Designing a minibinder against endonuclease YncB

The target is endonuclease YncB (thermonuclease family) from Novispirillum itersonii.

Target sequence: MPVRRFTRSVLSALLPLIGLGGAGLGARAAEEIPGPVDAVVLKVIDGDTVRVSARIWLNQTVETLVRLKGVDTPELKGACPREKELAAQARAVVMQSLPEGETVQLLDVEPDKYGGRVVARLQTPDGKDLSAVLIASGLAYAYHGGRKMPWCP

Starting binder: SEEVMEELSEIAIEIGTYIFLMFLQIKEAEKNGKLTPKDAEIILKHAKKGLEKVKEFEKVVKENA

A model of the two together, with the target as the first chain:
Amino acid sequence: MPVRRFTRSVLSALLPLIGLGGAGLGARAAEEIPGPVDAVVLKVIDGDTVRVSARIWLNQTVETLVRLKGVDTPELKGACPREKELAAQARAVVMQSLPEGETVQLLDVEPDKYGGRVVARLQTPDGKDLSAVLIASGLAYAYHGGRKMPWCP
Amino acid sequence: SEEVMEELSEIAIEIGTYIFLMFLQIKEAEKNGKLTPKDAEIILKHAKKGLEKVKEFEKVVKENA
């Protein structure tokens, strides 16, 4: 019964954390997990957001939303007709790049800052970085925080 | 209503997101052969966020039952 002994040892290791109160030095703590994580695309929401079924172990999967890391894409509910049209094109390119039923890979997975989804790089089945595909198509700007580039004139 | 069912589904996906993040952190700890204090901090942070979403789910169910 080695599993029972392992779980008790894990609980003992957690006790020091309870006693450390007030040590808020992890302001940039890396919650990023390199992957790869195998996933199947369930639905393309827009140019930078997809719903996936991510494999966690054996035959178990979890549905989650993935925000594409490092880019800004036009919004489907954008402020002008041009932004809405580019958003539809970005969504279409993502749908073409991430075929239903095929496995894609999540890389550098981290929690979304505002909660409820993950931020990750998506590798297409043919090994391309989806963000790079969108940028090369003129359907995304590189974005790492700060001021966003405008989509409307 | 369809709006309530969509809202419940979205919250359920958010709960799943925190389970996914916990699993990834547990797998990273297994790769390293031990559960560090930092791993435990991150896993517990995700667990707390998941519990907040479960409470949101409960509130929506109760308000629309």

All the structures and binding outcomes here come from prediction, and none from experiment.

Round 1. The binder takes p.Phe20Met and p.Phe23Trp. On its first helix, Phe20 rests against the target's Val37, Ala54, Val62, Thr64, Leu106 and Val118, and Phe23 against the target's Ile56 and Trp57. On the matter of this pair, predicted binding is about unchanged, so the starting design remains the incumbent. Met20 gives up the target's Val37, Ala54 and Leu106 but reaches Ile56, while Trp23 adds the target's Gln60. Both stay hydrophobic, which may explain the tolerance.

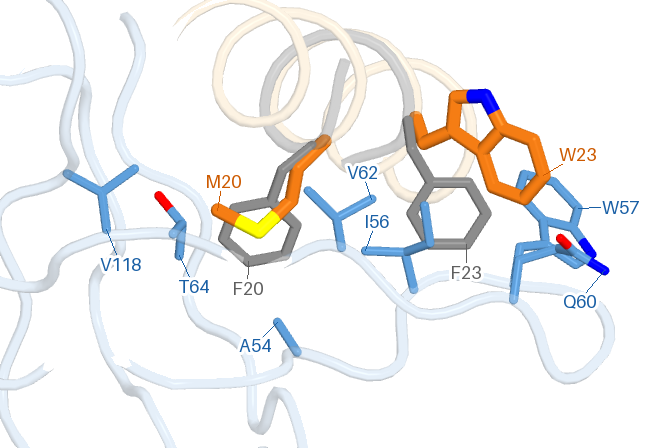
Mutations p.Phe20Met and p.Phe23Trp near the target's Ile56, Trp57 and Val62, with old side chains gray, new ones orange and target residues blue. The close-ups each come from a single predicted structure, whose polar contacts are dashed; a bond that most other predictions lack is treated as absent in the text.

Round 2. Next, p.Phe20Val alone shrinks that widely connected ring. When it is introduced, the modelled complex is essentially no different, and the incumbent stays. Val20 touches only the target's Ile56, Val62 and Thr64, so this hydrophobic patch apparently does not require an aromatic ring.

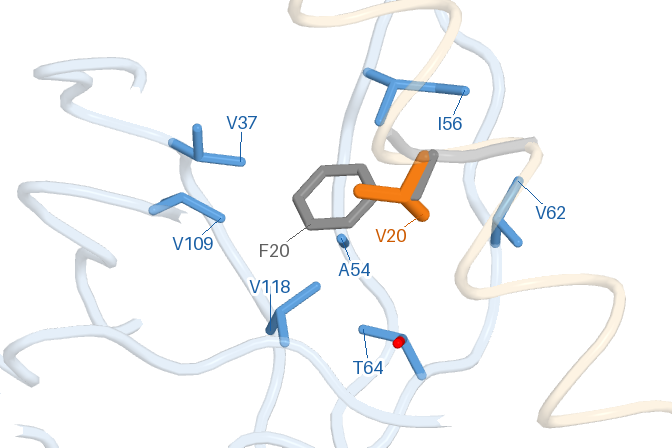
Mutation p.Phe20Val with the target's Ile56, Val62 and Thr64.

Round 3. Here p.Glu6Lys and p.Ser9Ala, at positions with no lasting target contact, join p.Phe20Leu on the hydrophobic patch. Should these be adopted, the target is predicted to be held more weakly, so they are dropped. No reliable complex emerges. Since Met and Val are tolerated at 20, I would not assume leucine is responsible.

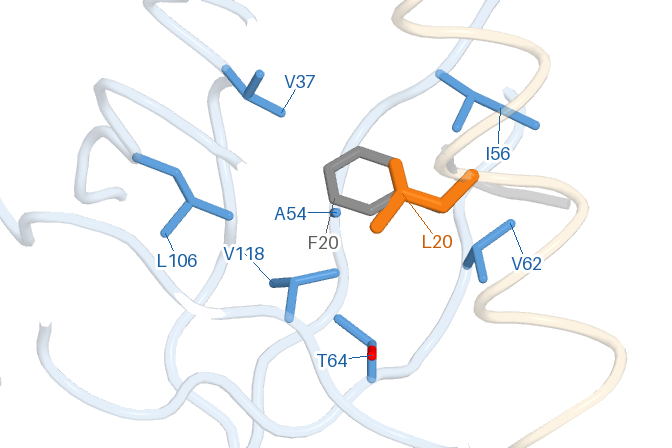
Mutation p.Phe20Leu with the target's Val37, Ala54 and Val62.

Round 4. This round combines p.Thr17Asn, p.Phe20Met and p.Leu24Tyr. Binder Thr17 hydrogen-bonds to the target's Thr64 and Gly116 backbone and lies against Arg117. Beyond Phe20, binder Leu24 meets the target's Ile33, Val37 and Val109. With this set, the binder is expected to bind less tightly, and the incumbent stands. The docking is uncertain. Met20 was tolerated earlier, so suspicion falls on altered hydrogen bonding at 17 or extra bulk at 24.

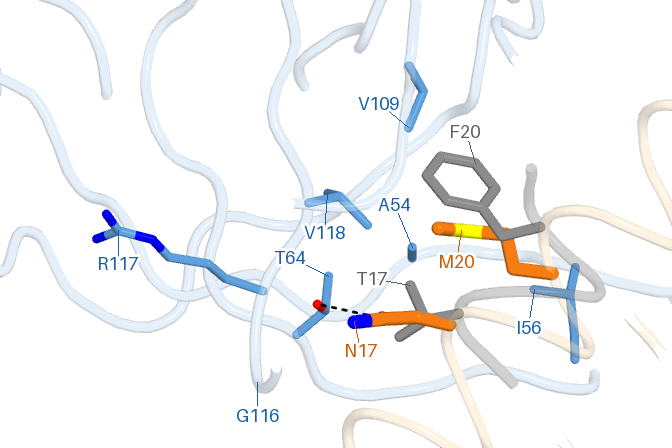
Mutations p.Phe20Met and p.Thr17Asn with the target's Thr64, Gly116 and Val118.

Round 5. Mutation p.Tyr18Leu replaces a ring that leans on the target's Gly116 and hydrogen-bonds to its backbone. On the matter of this swap, computed binding is largely unaffected, and the incumbent is retained. Leu18 makes no persistent contact. The binder shifts, its Thr17 loses the bond to the target's Gly116, and its Glu14 moves to the target's Gly115. Those bonds to Gly116 therefore look dispensable.

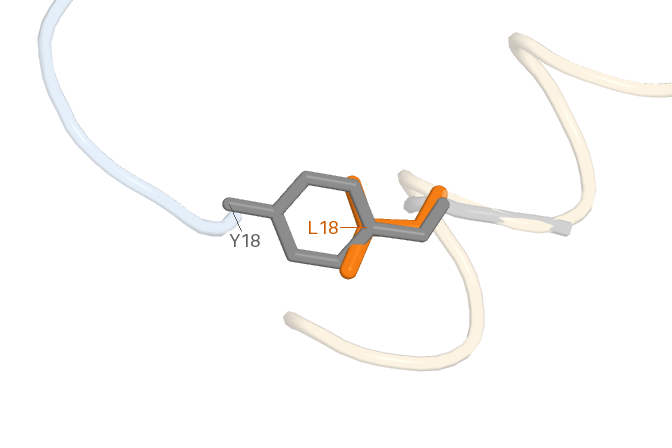
Mutation p.Tyr18Leu, with the old binder laid onto the new pose.

Round 6. The mutations are p.Ile13Val and p.Gln25Arg. Binder Ile13 sits against the target's Thr64, while Gln25 only grazes the target's Glu31 and Ile33. When both are introduced, the predicted complex is tighter, making this the incumbent. Val13 has only faint contact, but Arg25 lies along the target's Glu31 and Ile33 and hydrogen-bonds to the backbone of Ala30 and Glu31. Binder Ile26 and Lys27 also engage the target's Trp57 and Ile56, respectively. Arginine's reach and hydrogen-bond donors are a plausible explanation, though neither mutation is tested alone.

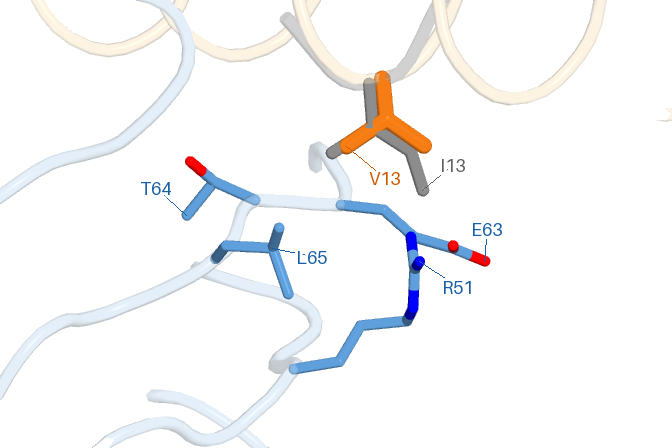
Mutation p.Ile13Val with the target's Arg51, Glu63, Thr64 and Leu65.

Round 7. Now come p.Leu21Phe, p.Glu30Tyr and p.Ile42Val. Binder Leu21 contacts the target's Pro111 and Val118, Glu30 hydrogen-bonds to the target's Trp57, and Ile42, on the second helix, touches the target's Glu31. Should the set be adopted, the target is expected to be held more weakly, so it is discarded. The binder has no trustworthy placement. Crowding at 21 or a lost bond at 30 could contribute.

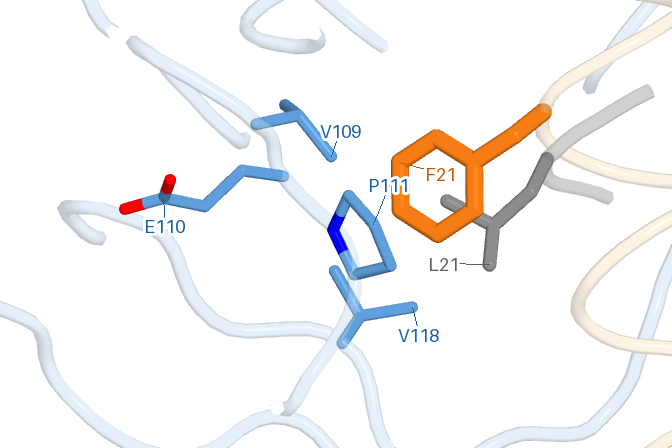
Mutation p.Leu21Phe with the target's Pro111 and Val118.

Round 8. Mutation p.Thr17Ile changes the residue bonded to the target's Thr64 and Gly116. With it, the binder is expected to bind far less tightly, and Thr17 stays. The prediction finds no convincing arrangement. Isoleucine keeps threonine's branching but replaces its hydroxyl with an ethyl group, suggesting that this spot needs the hydroxyl, the small size, or both.

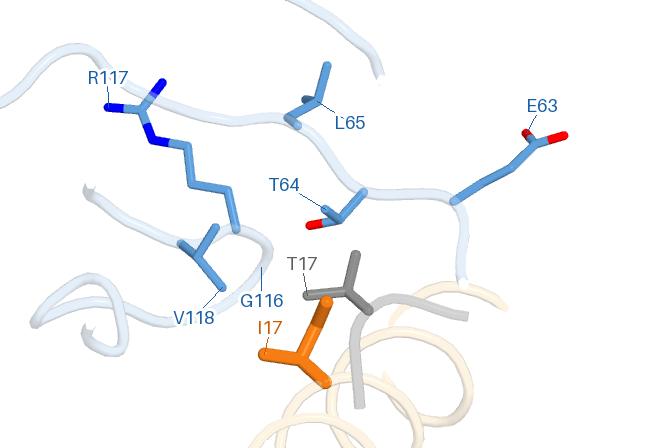
Mutation p.Thr17Ile with the target's Thr64, Gly116 and Arg117.

Round 9. Mutation p.Phe23Tyr adds a hydroxyl to the ring lying on the target's Ile56 and Trp57. On the matter of this addition, predicted binding improves greatly, giving a new incumbent. Tyr23 keeps the same partners and shows no new hydrogen bond. Binder Val13 gains the target's Glu63, and Lys38 and Ile42 gain the target's Ala30, while Phe20 loses the target's Ile56, Val109 and Val118. A subtle reseating may help, but the contacts do not explain so large a gain.

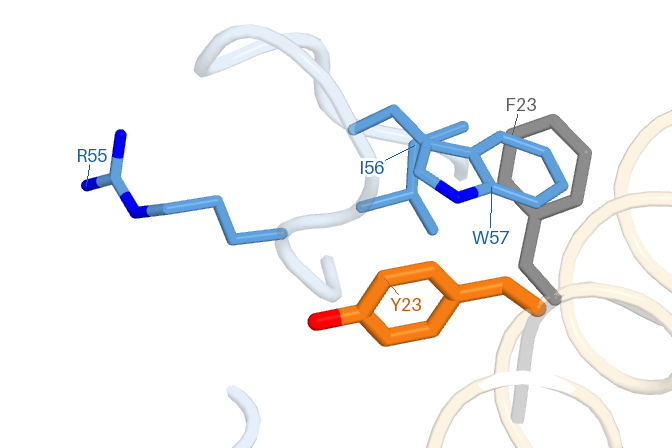
Mutation p.Phe23Tyr with the target's Arg55, Ile56 and Trp57, the old binder laid onto the new pose.

Round 10. This variant carries p.Glu14Asp, p.Leu21Phe and p.Ile42Phe. Binder Glu14 touches the target's Gly116, Leu21 the target's Pro111 and Val118, and Ile42 the target's Ala30 and Glu31. When they are introduced, the modelled complex is much weaker, and the incumbent holds. No dependable structure results. Phe21 recurs from round 7, hinting at limited room there, but it is never isolated.

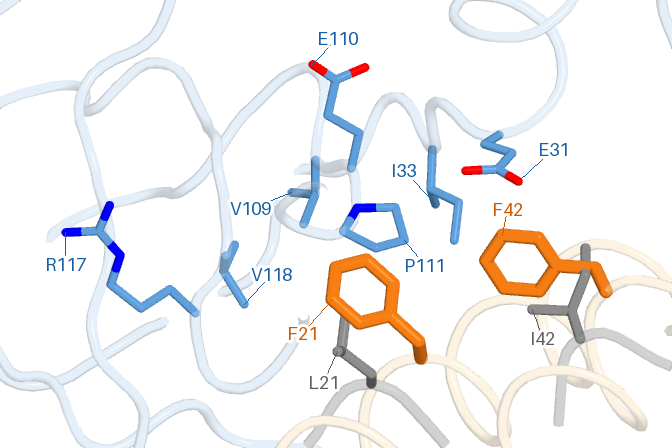
Mutations p.Leu21Phe and p.Ile42Phe with the target's Glu31, Pro111 and Val118.

Round 11. Here p.Tyr18Leu returns with p.Leu21Arg and p.Ala40Ser. Binder Tyr18 bonds to the target's Gly116, Leu21 covers the target's Pro111 and Val118, and Ala40 has no regular partner. Should these be adopted, the target is predicted to be held far more weakly, so none is kept. The binding mode is unresolved. Leu18 was neutral earlier, making a charge on the hydrophobic surface at 21 the likelier problem.

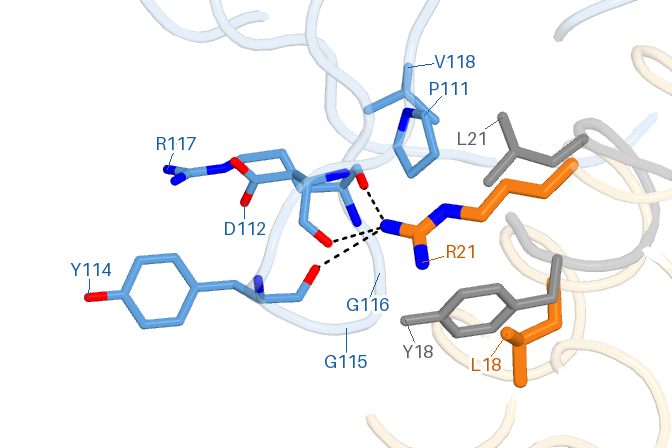
Mutations p.Leu21Arg and p.Tyr18Leu with the target's Pro111, Gly116 and Val118.

Round 12. The mutations are p.Gly16Ser, p.His46Tyr and p.Gly50Ala. Binder Gly16 brushes the target's Val62 and Glu63, His46 rests on the target's Pro111, and Gly50 has no stable contact. With all three, the binder is expected to bind more tightly and becomes the incumbent. Ser16 settles against the target's Val62, Tyr46 hydrogen-bonds to the target's Glu31, and Ala50 remains unengaged. Binder Tyr18 lets go of the target's Gly116, which Val13 now touches. The new contacts may help, as may replacing flexible glycines in helices, but the credit cannot be divided.

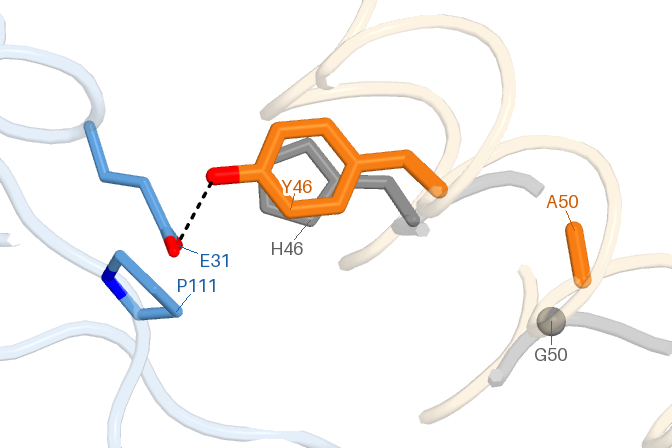
Mutations p.His46Tyr and p.Gly50Ala with the target's Glu31 and Pro111.

Round 13. Next are p.Ser16Leu, beside the target's Val62, and p.Arg25Lys, at the residue bonded to the target's Ala30 and Glu31 backbone. On the matter of this pair, computed binding suffers badly, and both are rejected. The complex cannot be modelled with confidence. Leucine may be too large at 16, or lysine, despite its positive charge, may fail to reproduce arginine's hydrogen bonds.

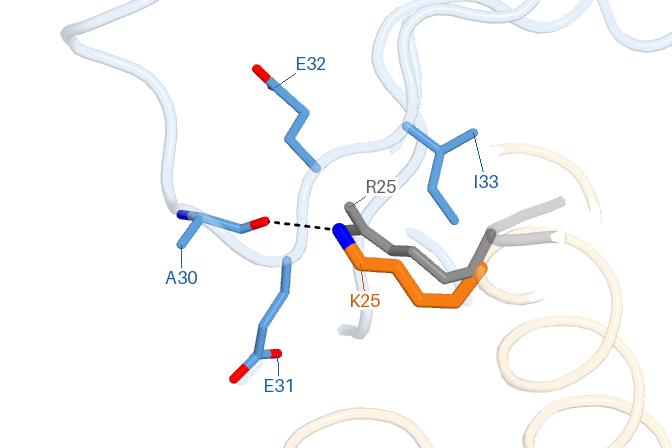
Mutation p.Arg25Lys with the target's Ala30, Glu31 and Ile33.

Round 14. This round pairs p.Tyr18Phe with p.Tyr23Lys. Binder Tyr18 now just skims the target's Gly115, while Tyr23 lies on the target's Ile56 and Trp57. When both are introduced, the predicted complex is far weaker, and the incumbent stays. Phe18 meets the target's Gly115, and Lys23 keeps the old partners and bonds to the target's Gln60. The binder shifts, however, pulling its Ser16 off the target's Val62. Given the earlier tolerance at 18, losing the ring at 23 is the more probable cause.

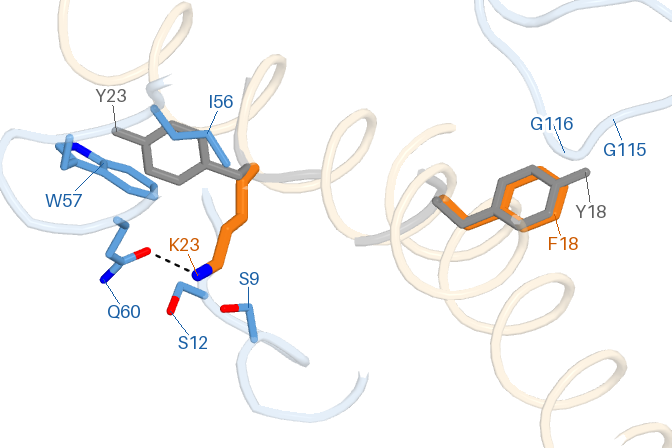
Mutations p.Tyr23Lys and p.Tyr18Phe with the target's Ile56, Trp57, Gln60 and Gly115, the old binder laid onto the new pose.

Round 15. Mutation p.Ile19Trp enlarges a residue in slight contact with the target's Ile56 and Trp57. Should it be adopted, the target is expected to be held much more weakly, so Ile19 remains. Trp19 presses on both residues and hydrogen-bonds to the target's Gln60, while binder Glu28 loses the target's Pro34. The contacts do not account for the drop, though crowding near binder Tyr23 is conceivable.

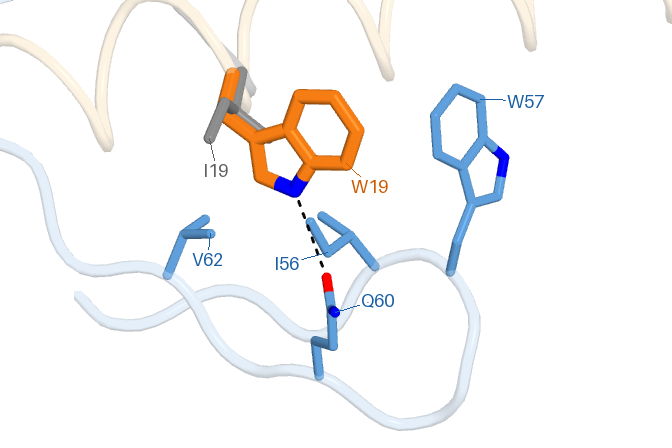
Mutation p.Ile19Trp with the target's Ile56, Trp57 and Gln60.

Round 16. Here p.Thr17Phe and p.Phe20Ile alter the binder's hydrogen bonding to the target's Thr64 and Gly116 and its packing around the target's Val37 and Val62. With these, the binder is expected to bind far less tightly, and the incumbent is unchanged. No credible docking appears. The result fits round 8, since position 17 again gains bulk and loses its hydroxyl, although Ile20 may contribute.

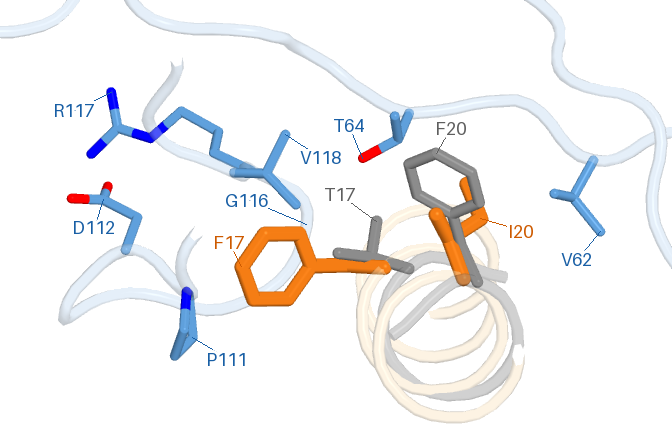
Mutations p.Thr17Phe and p.Phe20Ile with the target's Val62, Thr64 and Gly116, the variant laid onto the earlier design's pose.

Round 17. The mutations are p.Val13Tyr and p.Lys31Ser. Binder Val13 contacts the target's Gly116, and Lys31 lightly touches the target's Gly35. On the matter of these two, predicted binding suffers severely, and neither is carried forward. Tyr13 lies against and hydrogen-bonds to the target's Arg51 and Glu63, while Ser31 has no consistent partner. The new bonds may not repay the cost of stripping water from charged groups, but the cause is unclear.

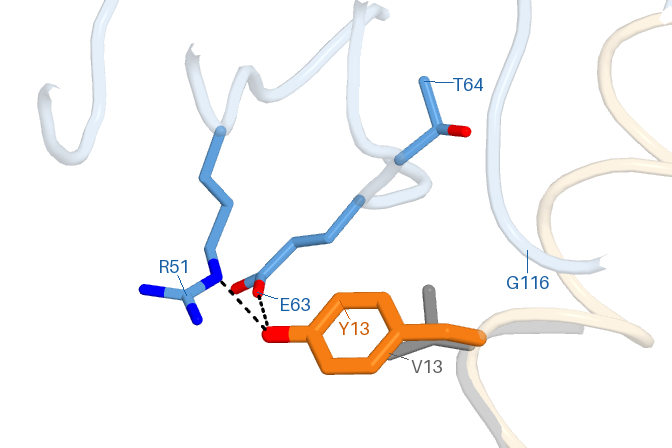
Mutation p.Val13Tyr with the target's Arg51, Glu63 and Gly116.

Round 18. This set is p.Ile19Met, p.Lys38Leu and p.Ile42Asp. Binder Ile19 grazes the target's Ile56 and Trp57, Lys38 grazes the target's Ala30, and Ile42 rests on the target's Glu31. When they are introduced, the modelled complex is much weaker, so the incumbent stands. Met19 remains peripheral. The target's Arg28 forms a backbone hydrogen bond with Leu38 and a salt bridge with Asp42, but Asp42 also sits near the target's Glu31. That repulsion may matter, and binder Arg25 also loses its packing against the same glutamate.

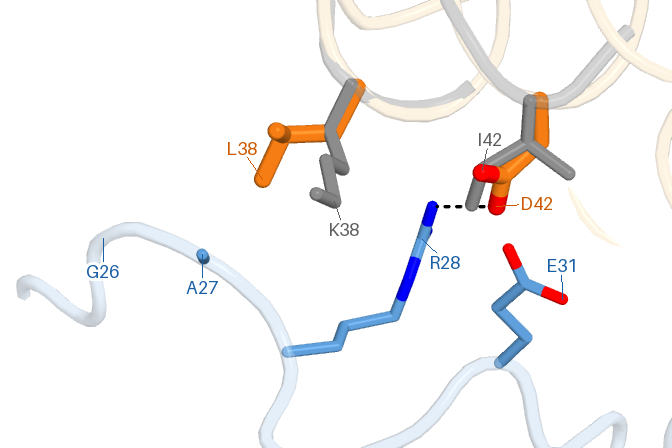
Mutations p.Ile42Asp and p.Lys38Leu with the target's Arg28 and Glu31, the old binder laid onto the new pose.

The best design overall comes from round 12 and carries p.Ile13Val, p.Gly16Ser, p.Phe23Tyr, p.Gln25Arg, p.His46Tyr and p.Gly50Ala. It has a confidently modelled interface and is predicted to bind far better than the start.

Final binder: SEEVMEELSEIAVEISTYIFLMYLRIKEAEKNGKLTPKDAEIILKYAKKALEKVKEFEKVVKENA

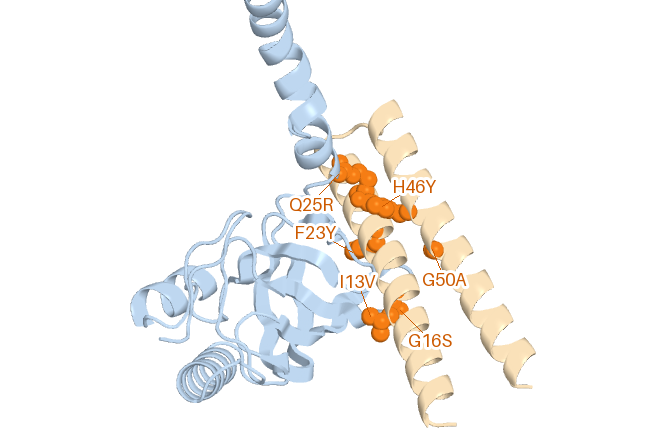
The whole final complex, with the target pale blue, the binder pale orange and side chains that differ from the start as orange spheres.

For this target, the predictions favor a first helix with small, polar Thr17 against the target's Thr64 and Gly116, and Tyr23 on the target's Ile56 and Trp57. These have the clearest support from single mutations. Binder Phe20, Leu21 and Leu24 supply the hydrophobic core of the interface. Position 20 tolerates some smaller hydrophobic side chains, and position 18 is forgiving, while the case for leucine at 21 and 24 rests on combined mutations.

Also from combined mutations, the predictions favor small residues at binder positions 13 and 16, and positive or hydrogen-donating groups around the target's Glu31, where binder Arg25 and Tyr46 make hydrogen bonds and Lys45 makes a salt bridge. They disfavor larger hydrophobic residues at 17 and tryptophan at 19. More tentatively, they argue against bulk or charge at 21, lysine at 23 and an acidic residue at 42.